Client: The site on this nucleoside 2-deoxyribosyltransferase-like protein mixes greasy side chains with acids and arginines. How does a 64-residue minibinder cover the former without stranding the charges?

The target: MTSFFLAGLMQGSRDGNDTADQSYRGDLRDLILAHRPQATIFDPGELMAQWLSADADELRRSHGELATASVLTRTRLAPPVNRLITTFHDLVGLAATADVCVAWLPGHEASMGTAVEMYAAHQAGRHVVAITEMRQNLAVLATATHIVPTLAAFAELLASGALDA

The starting binder: SSESPVPIFARKMRKSLEIKDPEELEKMKKEIIQFVKDNPEVAESLKMTLEQAEEFIERHFKRR

Here is the predicted structure of the unmutated complex.
């Protein structure tokens, strides 16, 4: 049973809790399940919300307050921010344990969180598929096993059997 | 209060990537399988049956 981790653009270059449209996760899930009906799909946005649900308001507030400081020191971050960081590390760990890390990076919009997830999966020797037009980006080239420009091209890659482990 | 077992599972899997000794790898694999058996909400939260979770763990350690 093949497992997939849905890395992809969330915050990107945005500030605070502002995120890009997340409907692609539904499209990716549907497309993967159409080709692999028994696939396990890890959605880090869904998992983060679930893992942090008890303290969501405190975490949102503490994260938002980071924008008001002129200097941020890693060792002096508030406990709720440290919980966010630990959660991020643990989700990056899942990217490295899944069979396939799928990075949604539409057009030319970069994502630092996605790059960390791709690198972790690359280091663990997993398939890393970048769905992006940034085929000349060094971070994409250095971490992706496959670079495709569209969801349709990703569907062809799935059907080809190239991602079977 | 105490941390949910689901993030703990993810952390154990992440830390296993640092282990190189085959005997330590086998011990860690068995420990993680037992942890999932002892904490059924792990598999539930990851939308897996126990059998699927065990297979996921086995595949991870074989690829190491």
């Amino acid at each position: 049973m093949t497992s997939f981790f849905l890395a992809g653009l969330m915050q990107g270059s945005r500030d605070g809790n502002d995120t890009a449209d997340q409907s692609y996760r539904g499209d990716l899930r549907d497309l993967i399940l159409a080709h692999r009906p028994q696939a396990t799909i890890f959605d880090p946005g869904e998992l983060m919300a679930q893992w942090l649900s008890a303290d969501a308001d405190e975490l949102r507030r503490s994260h938002g307050e980071l924008a008001t400081a002129s200097v941020l020191t890693r060792t002096r971050l508030a406990p709720p921010v440290n919980r966010l960081i630990t959660t991020f590390h643990d989700l990056v760990g899942l990217a490295a344990t899944a069979d396939v890390c799928v990075a949604w990076l539409p057009g030319h919009e970069a994502s630092m969180g996605t790059a960390v997830e791709m690198y972790a999966a690359h280091q663990a020797g997993r398939h890393v598929v970048a769905i992006t037009e940034m085929r000349q980006n060094l971070a994409v080239l250095a971490t992706a096993t496959h670079i495709v420009p569209t969801l349709a091209a990703f569907a062809e890659l799935l059907a080809s059997g190239a991602l079977d482990a | 209060s105490s941390e949910s077992p689901v993030p703990i599972f993810a952390r154990k899997m992440r830390k296993s990537l640092e282990i190189k000794d085959p005997e330590e790898l086998e011990k860690m694999k068995k420990e993680i399988i037992q942890f999932v058996k002892d904490n059924p909400e792990v598999a539930e939260s990851l939308k897996m049956t126990l059998e699927q979770a065990e297979e996921f763990i086995e595949r991870h350690f074989k690829r190491r």

Consultant: The starting design lays helix 1 along the target's Trp51, Asp90 and Leu94, while helices 3 and 4 reach the target's Phe42, and helix 4 also its Thr97 and Asp99. All the structures, and every verdict on binding, are computed rather than measured.

Client: The first candidate is Met48Ile, in a binder loop resting on the target's Thr40 and Phe42. Does it help or hurt?

Consultant: Neither, by prediction, so the starting design remains the running best. The shorter, branched isoleucine keeps Thr40 but loses Phe42, suggesting that this particular contact is dispensable.

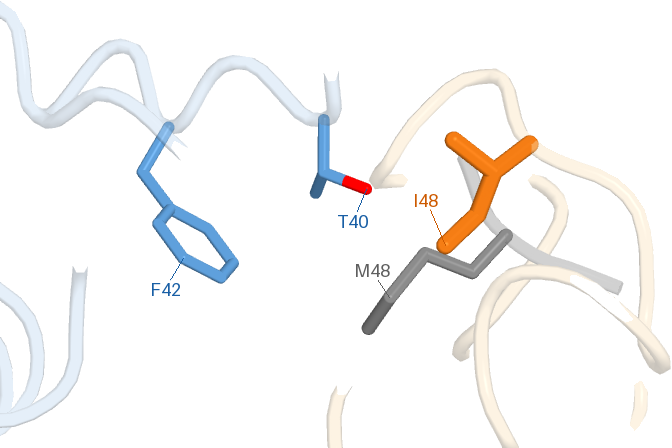
Met48Ile beside the target's Thr40 and Phe42, with the old side chain gray, the new one orange and target residues blue. In every panel, a dashed line is a polar contact in that particular model; the text follows the consensus of the predictions, so the two can differ.

Client: Binder Leu46, in helix 3, lies against the target's Phe42 and Leu47. True or false: Leu46Lys would outperform the running best.

Consultant: False, it is predicted to underperform badly. No reliable bound arrangement emerges. The likely cause is the cost of burying a charge against nonpolar side chains.

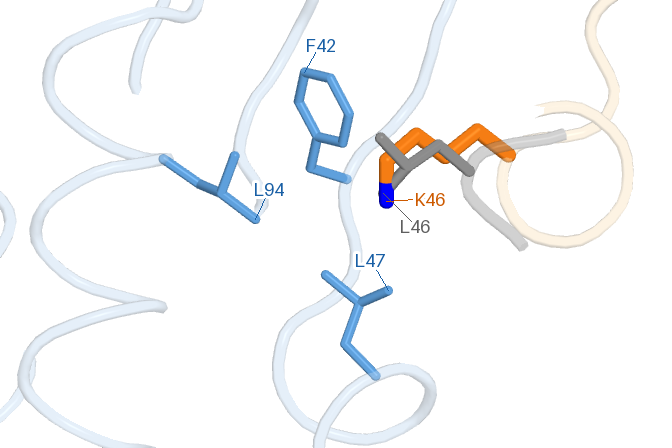
Leu46Lys with the target's Phe42, Leu47 and Leu94.

Client: How would Phe56His change the interaction? That helix 4 ring touches the target's Ser3, Phe42 and Thr97.

Consultant: It is expected to weaken it. The binder's placement becomes uncertain, so I can only infer that a smaller, polar ring suits this spot less well in this design.

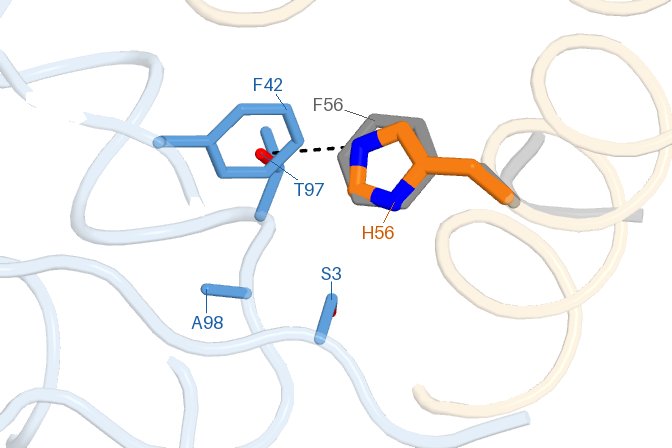
Phe56His with the target's Ser3, Phe42, Thr97 and Ala98.

Client: Do Met13Thr, Glu55Met and Arg63Tyr together strengthen or weaken the complex? Met13 touches the target's Thr97, Glu55 its Met1, and Arg63 pairs with its Asp99 near its Arg126.

Consultant: They weaken it in the prediction, leaving no trustworthy docked structure. Tyrosine cannot keep the salt bridge, but the blame could lie with any of the three.

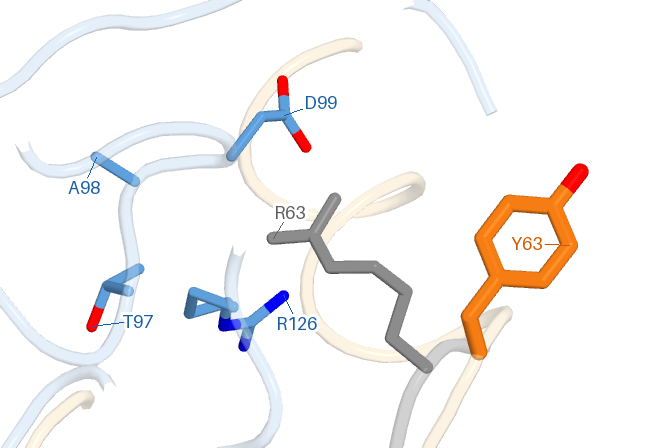
Arg63Tyr with the target's Thr97, Ala98, Asp99 and Arg126.

Client: Pro7, early in helix 1, sits against the target's Trp51. Describe how the Pro7Gln variant binds compared with the running best.

Consultant: It is predicted to bind more tightly and becomes the running best. Glutamine still touches Trp51 and adds hydrogen bonds to the target's Thr87 and Asp90. Its amide probably helps by satisfying polar groups that proline cannot.

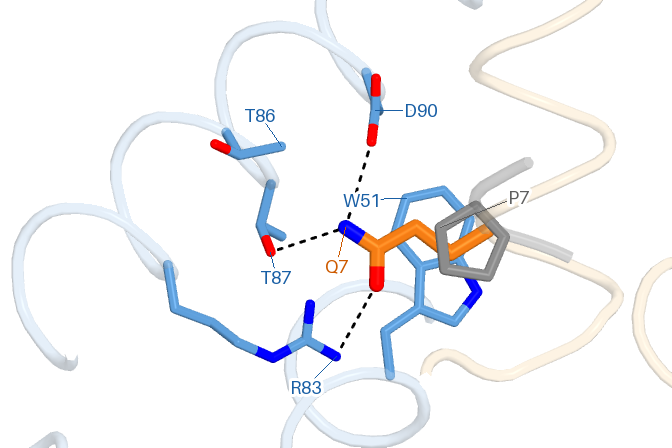
Pro7Gln with the target's Trp51, Arg83, Thr87 and Asp90.

Client: With Gln7 in place, does Phe56His help or hurt? The phenylalanine still meets the target's Ser3, Phe42 and Thr97.

Consultant: The prediction says it hurts, and severely. Histidine retains Phe42 and Thr97 but loses Ser3. That small change hardly explains the drop, though burying ring nitrogens without a partner may contribute.

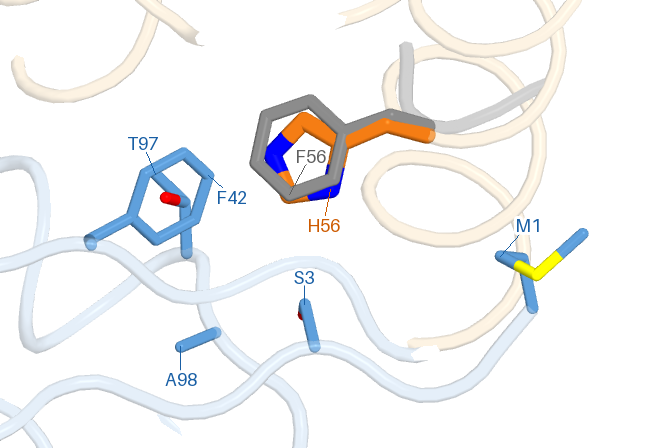
Phe56His with the target's Met1, Ser3, Phe42 and Thr97.

Client: Phe9, in helix 1, has no consistent contact with the target. True or false: Phe9Trp would outperform the running best.

Consultant: True, as modelled, and it is carried forward. Tryptophan reaches the target's Phe42 and Leu94. The larger ring apparently spans a gap to nonpolar surface that phenylalanine leaves uncovered.

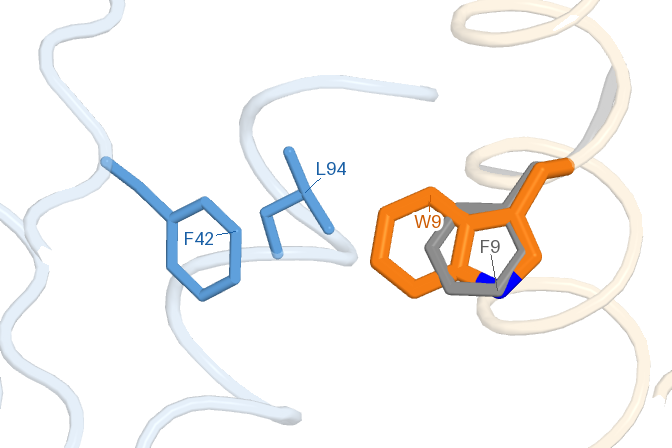
Phe9Trp with the target's Phe42 and Leu94.

Client: How would Ser4Pro, Ser45Gly and Arg59Lys change the interaction? Ser4 grazes the target's Trp51, Ser45 has no lasting partner, and Arg59 bonds to the target's Met1 backbone and Asp99.

Consultant: They are expected to strengthen it, and all three join the running best. Pro4 settles against Trp51, Gly45 stays out of contact, and Lys59 keeps arginine's partners. The target's Arg83 also gains a salt bridge from binder Glu3 and a hydrogen bond from Gln7. Proline may steady the opening loop, but no substitution can be credited alone.

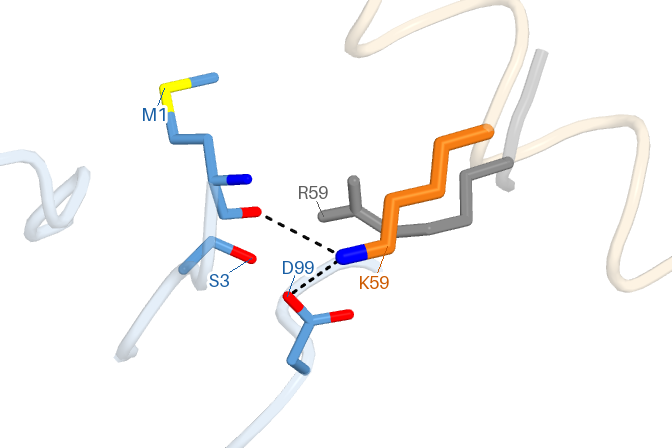
Arg59Lys with the target's Met1, Ser3 and Asp99.

Client: Does Ile8Gln strengthen or weaken the complex? This helix 1 isoleucine doesn't engage the target.

Consultant: It is predicted to do neither. Glutamine finds no partner either, which probably explains why the change in polarity matters little.

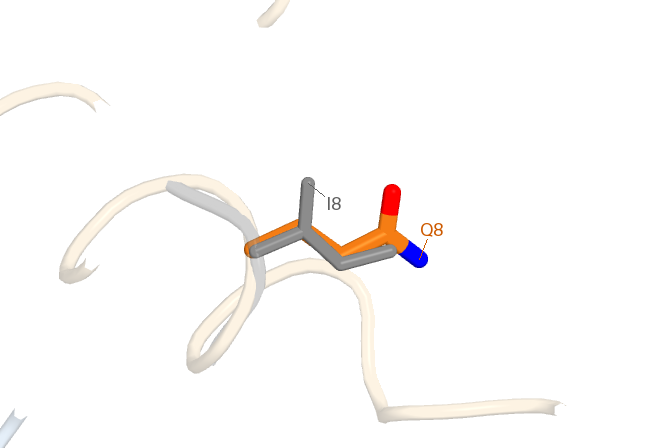
Ile8Gln, with no target residue near enough to draw.

Client: Describe how a candidate with Glu3Lys, Val6Trp and Gln7Asp compares. Glu3 pairs with the target's Arg83, Val6 touches its Trp51, and Gln7 hydrogen-bonds to its Arg83, Thr87 and Asp90.

Consultant: Its predicted binding is far weaker. Trp6 touches the target's Gln50 and Trp51, but Lys3 loses the salt bridge, Asp7 loses the hydrogen bonds, and Pro4 leaves Trp51. Putting a base near Arg83 and an acid near Asp90 plausibly disrupts the polar network, though the effects can't be separated.

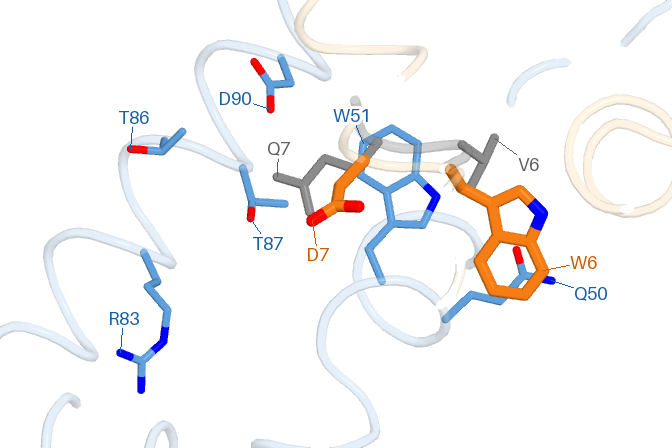
Gln7Asp and Val6Trp with the target's Gln50, Trp51, Arg83, Thr87 and Asp90.

Client: Do Val6Ser, Lys37Arg and Phe56His together help or hurt? Val6 meets the target's Trp51, Lys37 in helix 2 is off the interface, and Phe56 touches the target's Met1, Ser3, Phe42 and Thr97.

Consultant: Neither, in the computed comparison. Ser6 hydrogen-bonds to the target's Gln50 and Trp51, Arg37 stays clear, and His56 touches Phe42 and now hydrogen-bonds to Thr97. These bonds may offset histidine's earlier cost, but the surrounding design has changed too.

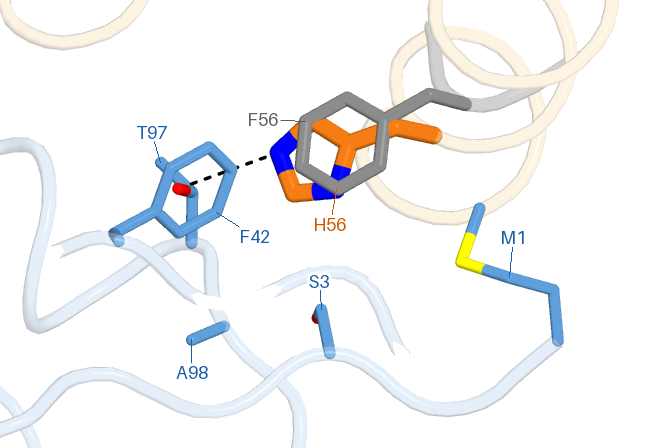
Phe56His with the target's Met1, Ser3, Phe42 and Thr97.

Client: True or false: Val6Trp, Trp9Tyr and Leu17Gln together would outperform the running best. Val6 touches the target's Trp51, Trp9 its Leu94, and Leu17 skims its Gly93, Ala96 and Arg126.

Consultant: False, they are expected to fall far short. Trp6 keeps Trp51 and Gln17 remains peripheral, but Tyr9 loses Leu94, and Glu3 and Gln7 both release the target's Arg83. The smaller ring at 9 is a suspect, as is bulk at 6, which both Val6Trp candidates share.

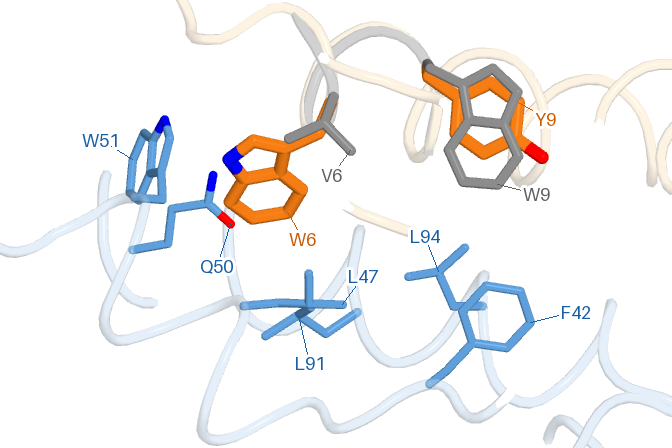
Val6Trp and Trp9Tyr with the target's Phe42, Gln50, Trp51 and Leu94.

Client: How would Glu3Ser, Gln52Tyr and Phe56Pro change the interaction? Glu3 pairs with the target's Arg83, Gln52 brushes its Met1, and Phe56 covers its Phe42 and neighbors.

Consultant: They would weaken it greatly, by prediction, with no dependable placement for the binder. Proline could distort helix 4, and serine cannot form the salt bridge, but neither is tested alone.

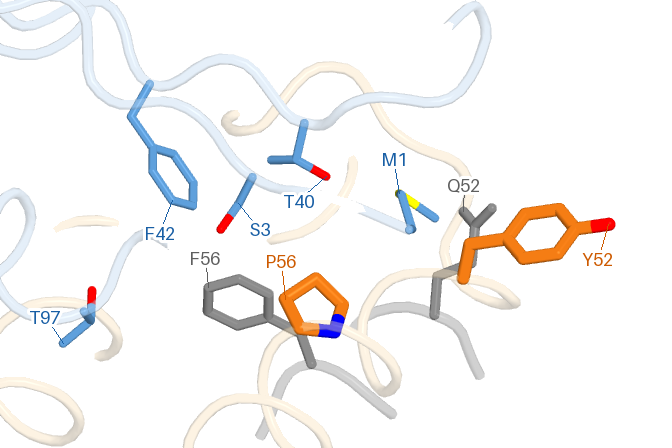
Phe56Pro and Gln52Tyr with the target's Met1, Ser3, Thr40, Phe42 and Thr97.

Client: Phe35, in helix 2, makes no regular target contact. Does Phe35Tyr strengthen or weaken the complex?

Consultant: Neither is expected. Tyrosine also stays off the interface, and the binder seems to accommodate its hydroxyl.

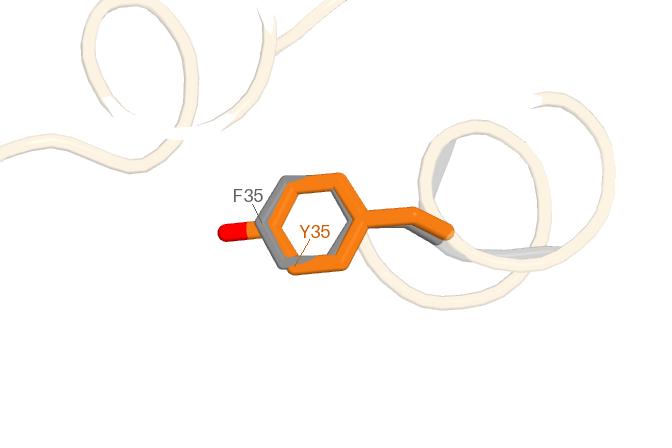
Phe35Tyr, with no target residue within drawing range.

Client: Describe how Leu17Arg binds compared with the running best. This helix 1 leucine only skims the target's Gly93, Ala96 and Arg126.

Consultant: It is modelled to bind about as well, so leucine stays. Arginine touches Ala96 and hydrogen-bonds to the target's Thr97 and Gly93 backbone. At the rim, such bonds may merely replace ones made with water.

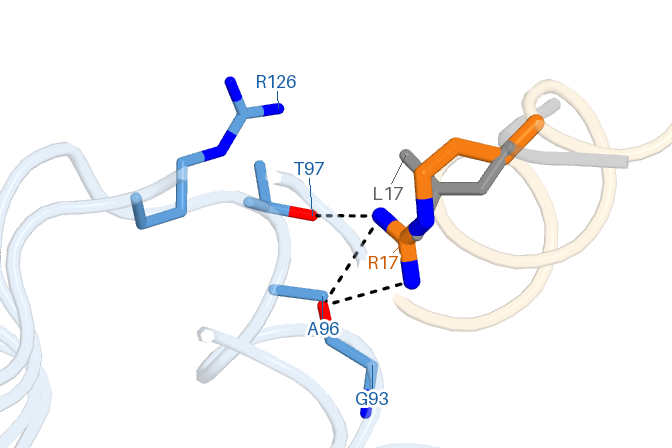
Leu17Arg with the target's Gly93, Ala96, Thr97 and Arg126.

Client: Does Ser2Asn help or hurt? That serine, in the opening loop, has no settled partner.

Consultant: Neither, according to the prediction. Asparagine brushes the target's Asp55 and Arg83, probably too lightly to matter.

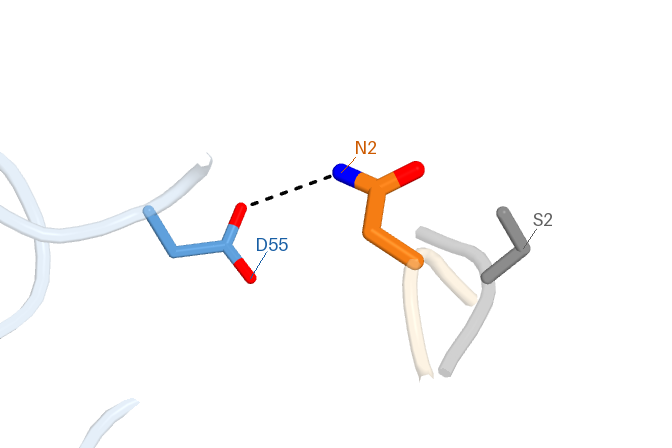
Ser2Asn with the target's Asp55.

Client: Binder Lys47, in the loop after helix 3, has no stable target contact in the running best. True or false: Lys47Asn would outperform it.

Consultant: False, the two are predicted to tie. Asparagine is equally unengaged, so the charge here seems unnecessary.

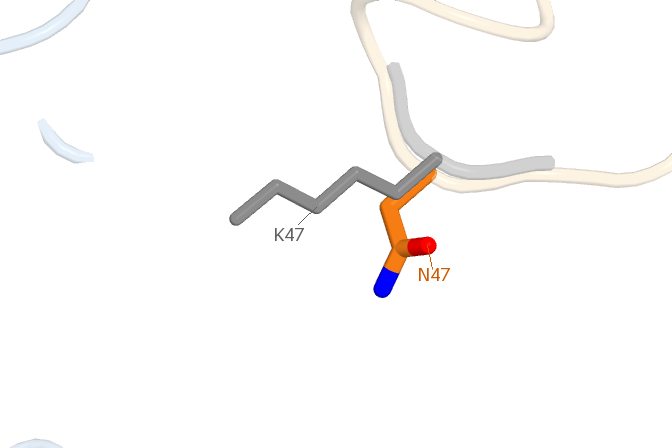
Lys47Asn, with no target residue close enough to show.

Client: How would Phe56Ile change the interaction, given the ring's contacts with the target's Met1, Ser3, Phe42 and Thr97?

Consultant: It likely wouldn't change predicted binding, and phenylalanine stays. Isoleucine keeps Met1 and Phe42, trading the others for the target's Thr40, while binder Glu55 hydrogen-bonds to the Met1 backbone. Nonpolar bulk appears sufficient here without an aromatic ring.

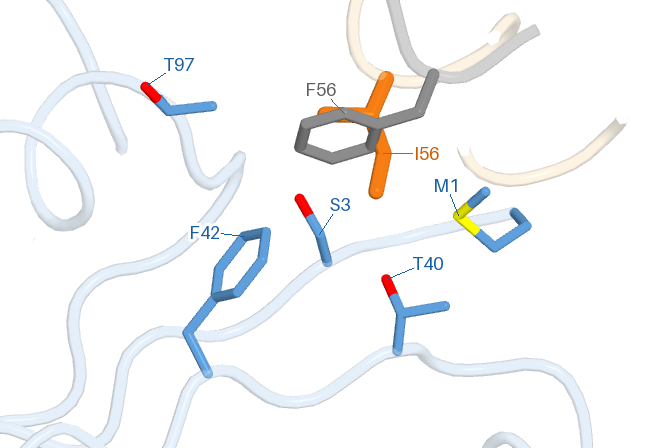
Phe56Ile with the target's Met1, Ser3, Thr40, Phe42 and Thr97.

Client: Arg11, in helix 1, forms a salt bridge with the target's Asp90 but sits near its like-charged Arg83. Does Arg11Val strengthen or weaken the complex?

Consultant: It weakens it sharply in the prediction. Valine touches Asp90 without pairing with its charge, and binder Arg14 loses its hold on the target's His89. The salt bridge seems to outweigh any repulsion from Arg83.

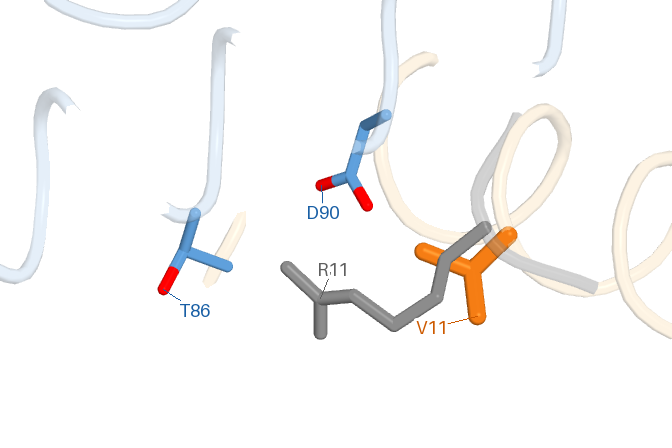
Arg11Val with the target's Thr86 and Asp90.

Client: Which design comes out best overall?

Consultant: The one carrying Ser4Pro, Pro7Gln, Phe9Trp, Ser45Gly and Arg59Lys. It is predicted to bind far better than the start, with a confidently modelled interface.

Its sequence: SSEPPVQIWARKMRKSLEIKDPEELEKMKKEIIQFVKDNPEVAEGLKMTLEQAEEFIEKHFKRR

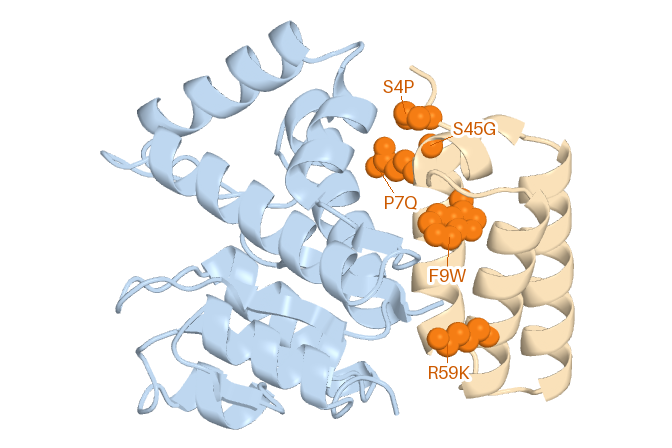
The whole final complex, with the target pale blue, the binder pale orange and the side chains that differ from the start as orange spheres.

Client: So what does this target want from a binder?

Consultant: The predictions favor polar partners around its Asp90 and nonpolar cover over its Phe42 and Leu94. On helix 1, that means glutamine at 7 for the target's Arg83, Thr87 and Asp90, arginine at 11 for Asp90, and tryptophan at 9 for Leu94. Further along, they favor leucine at 46 and phenylalanine or isoleucine at 56, against Phe42.

The best design also sets Glu3 against the target's Arg83, Pro4 and Val6 against its Trp51, Arg14 against its Asp90, and Lys59 and Arg63 against its Asp99, though none of these is tested alone. Binder positions 2, 8, 17, 35, 47 and 48 each tolerate the single substitution tried.

The predictions argue against lysine at 46 and against giving up the charge at 11, while histidine at 56 is risky and depends on context. On evidence from combinations only, they also discourage lysine at 3, tryptophan at 6, aspartate at 7 and proline within helix 4.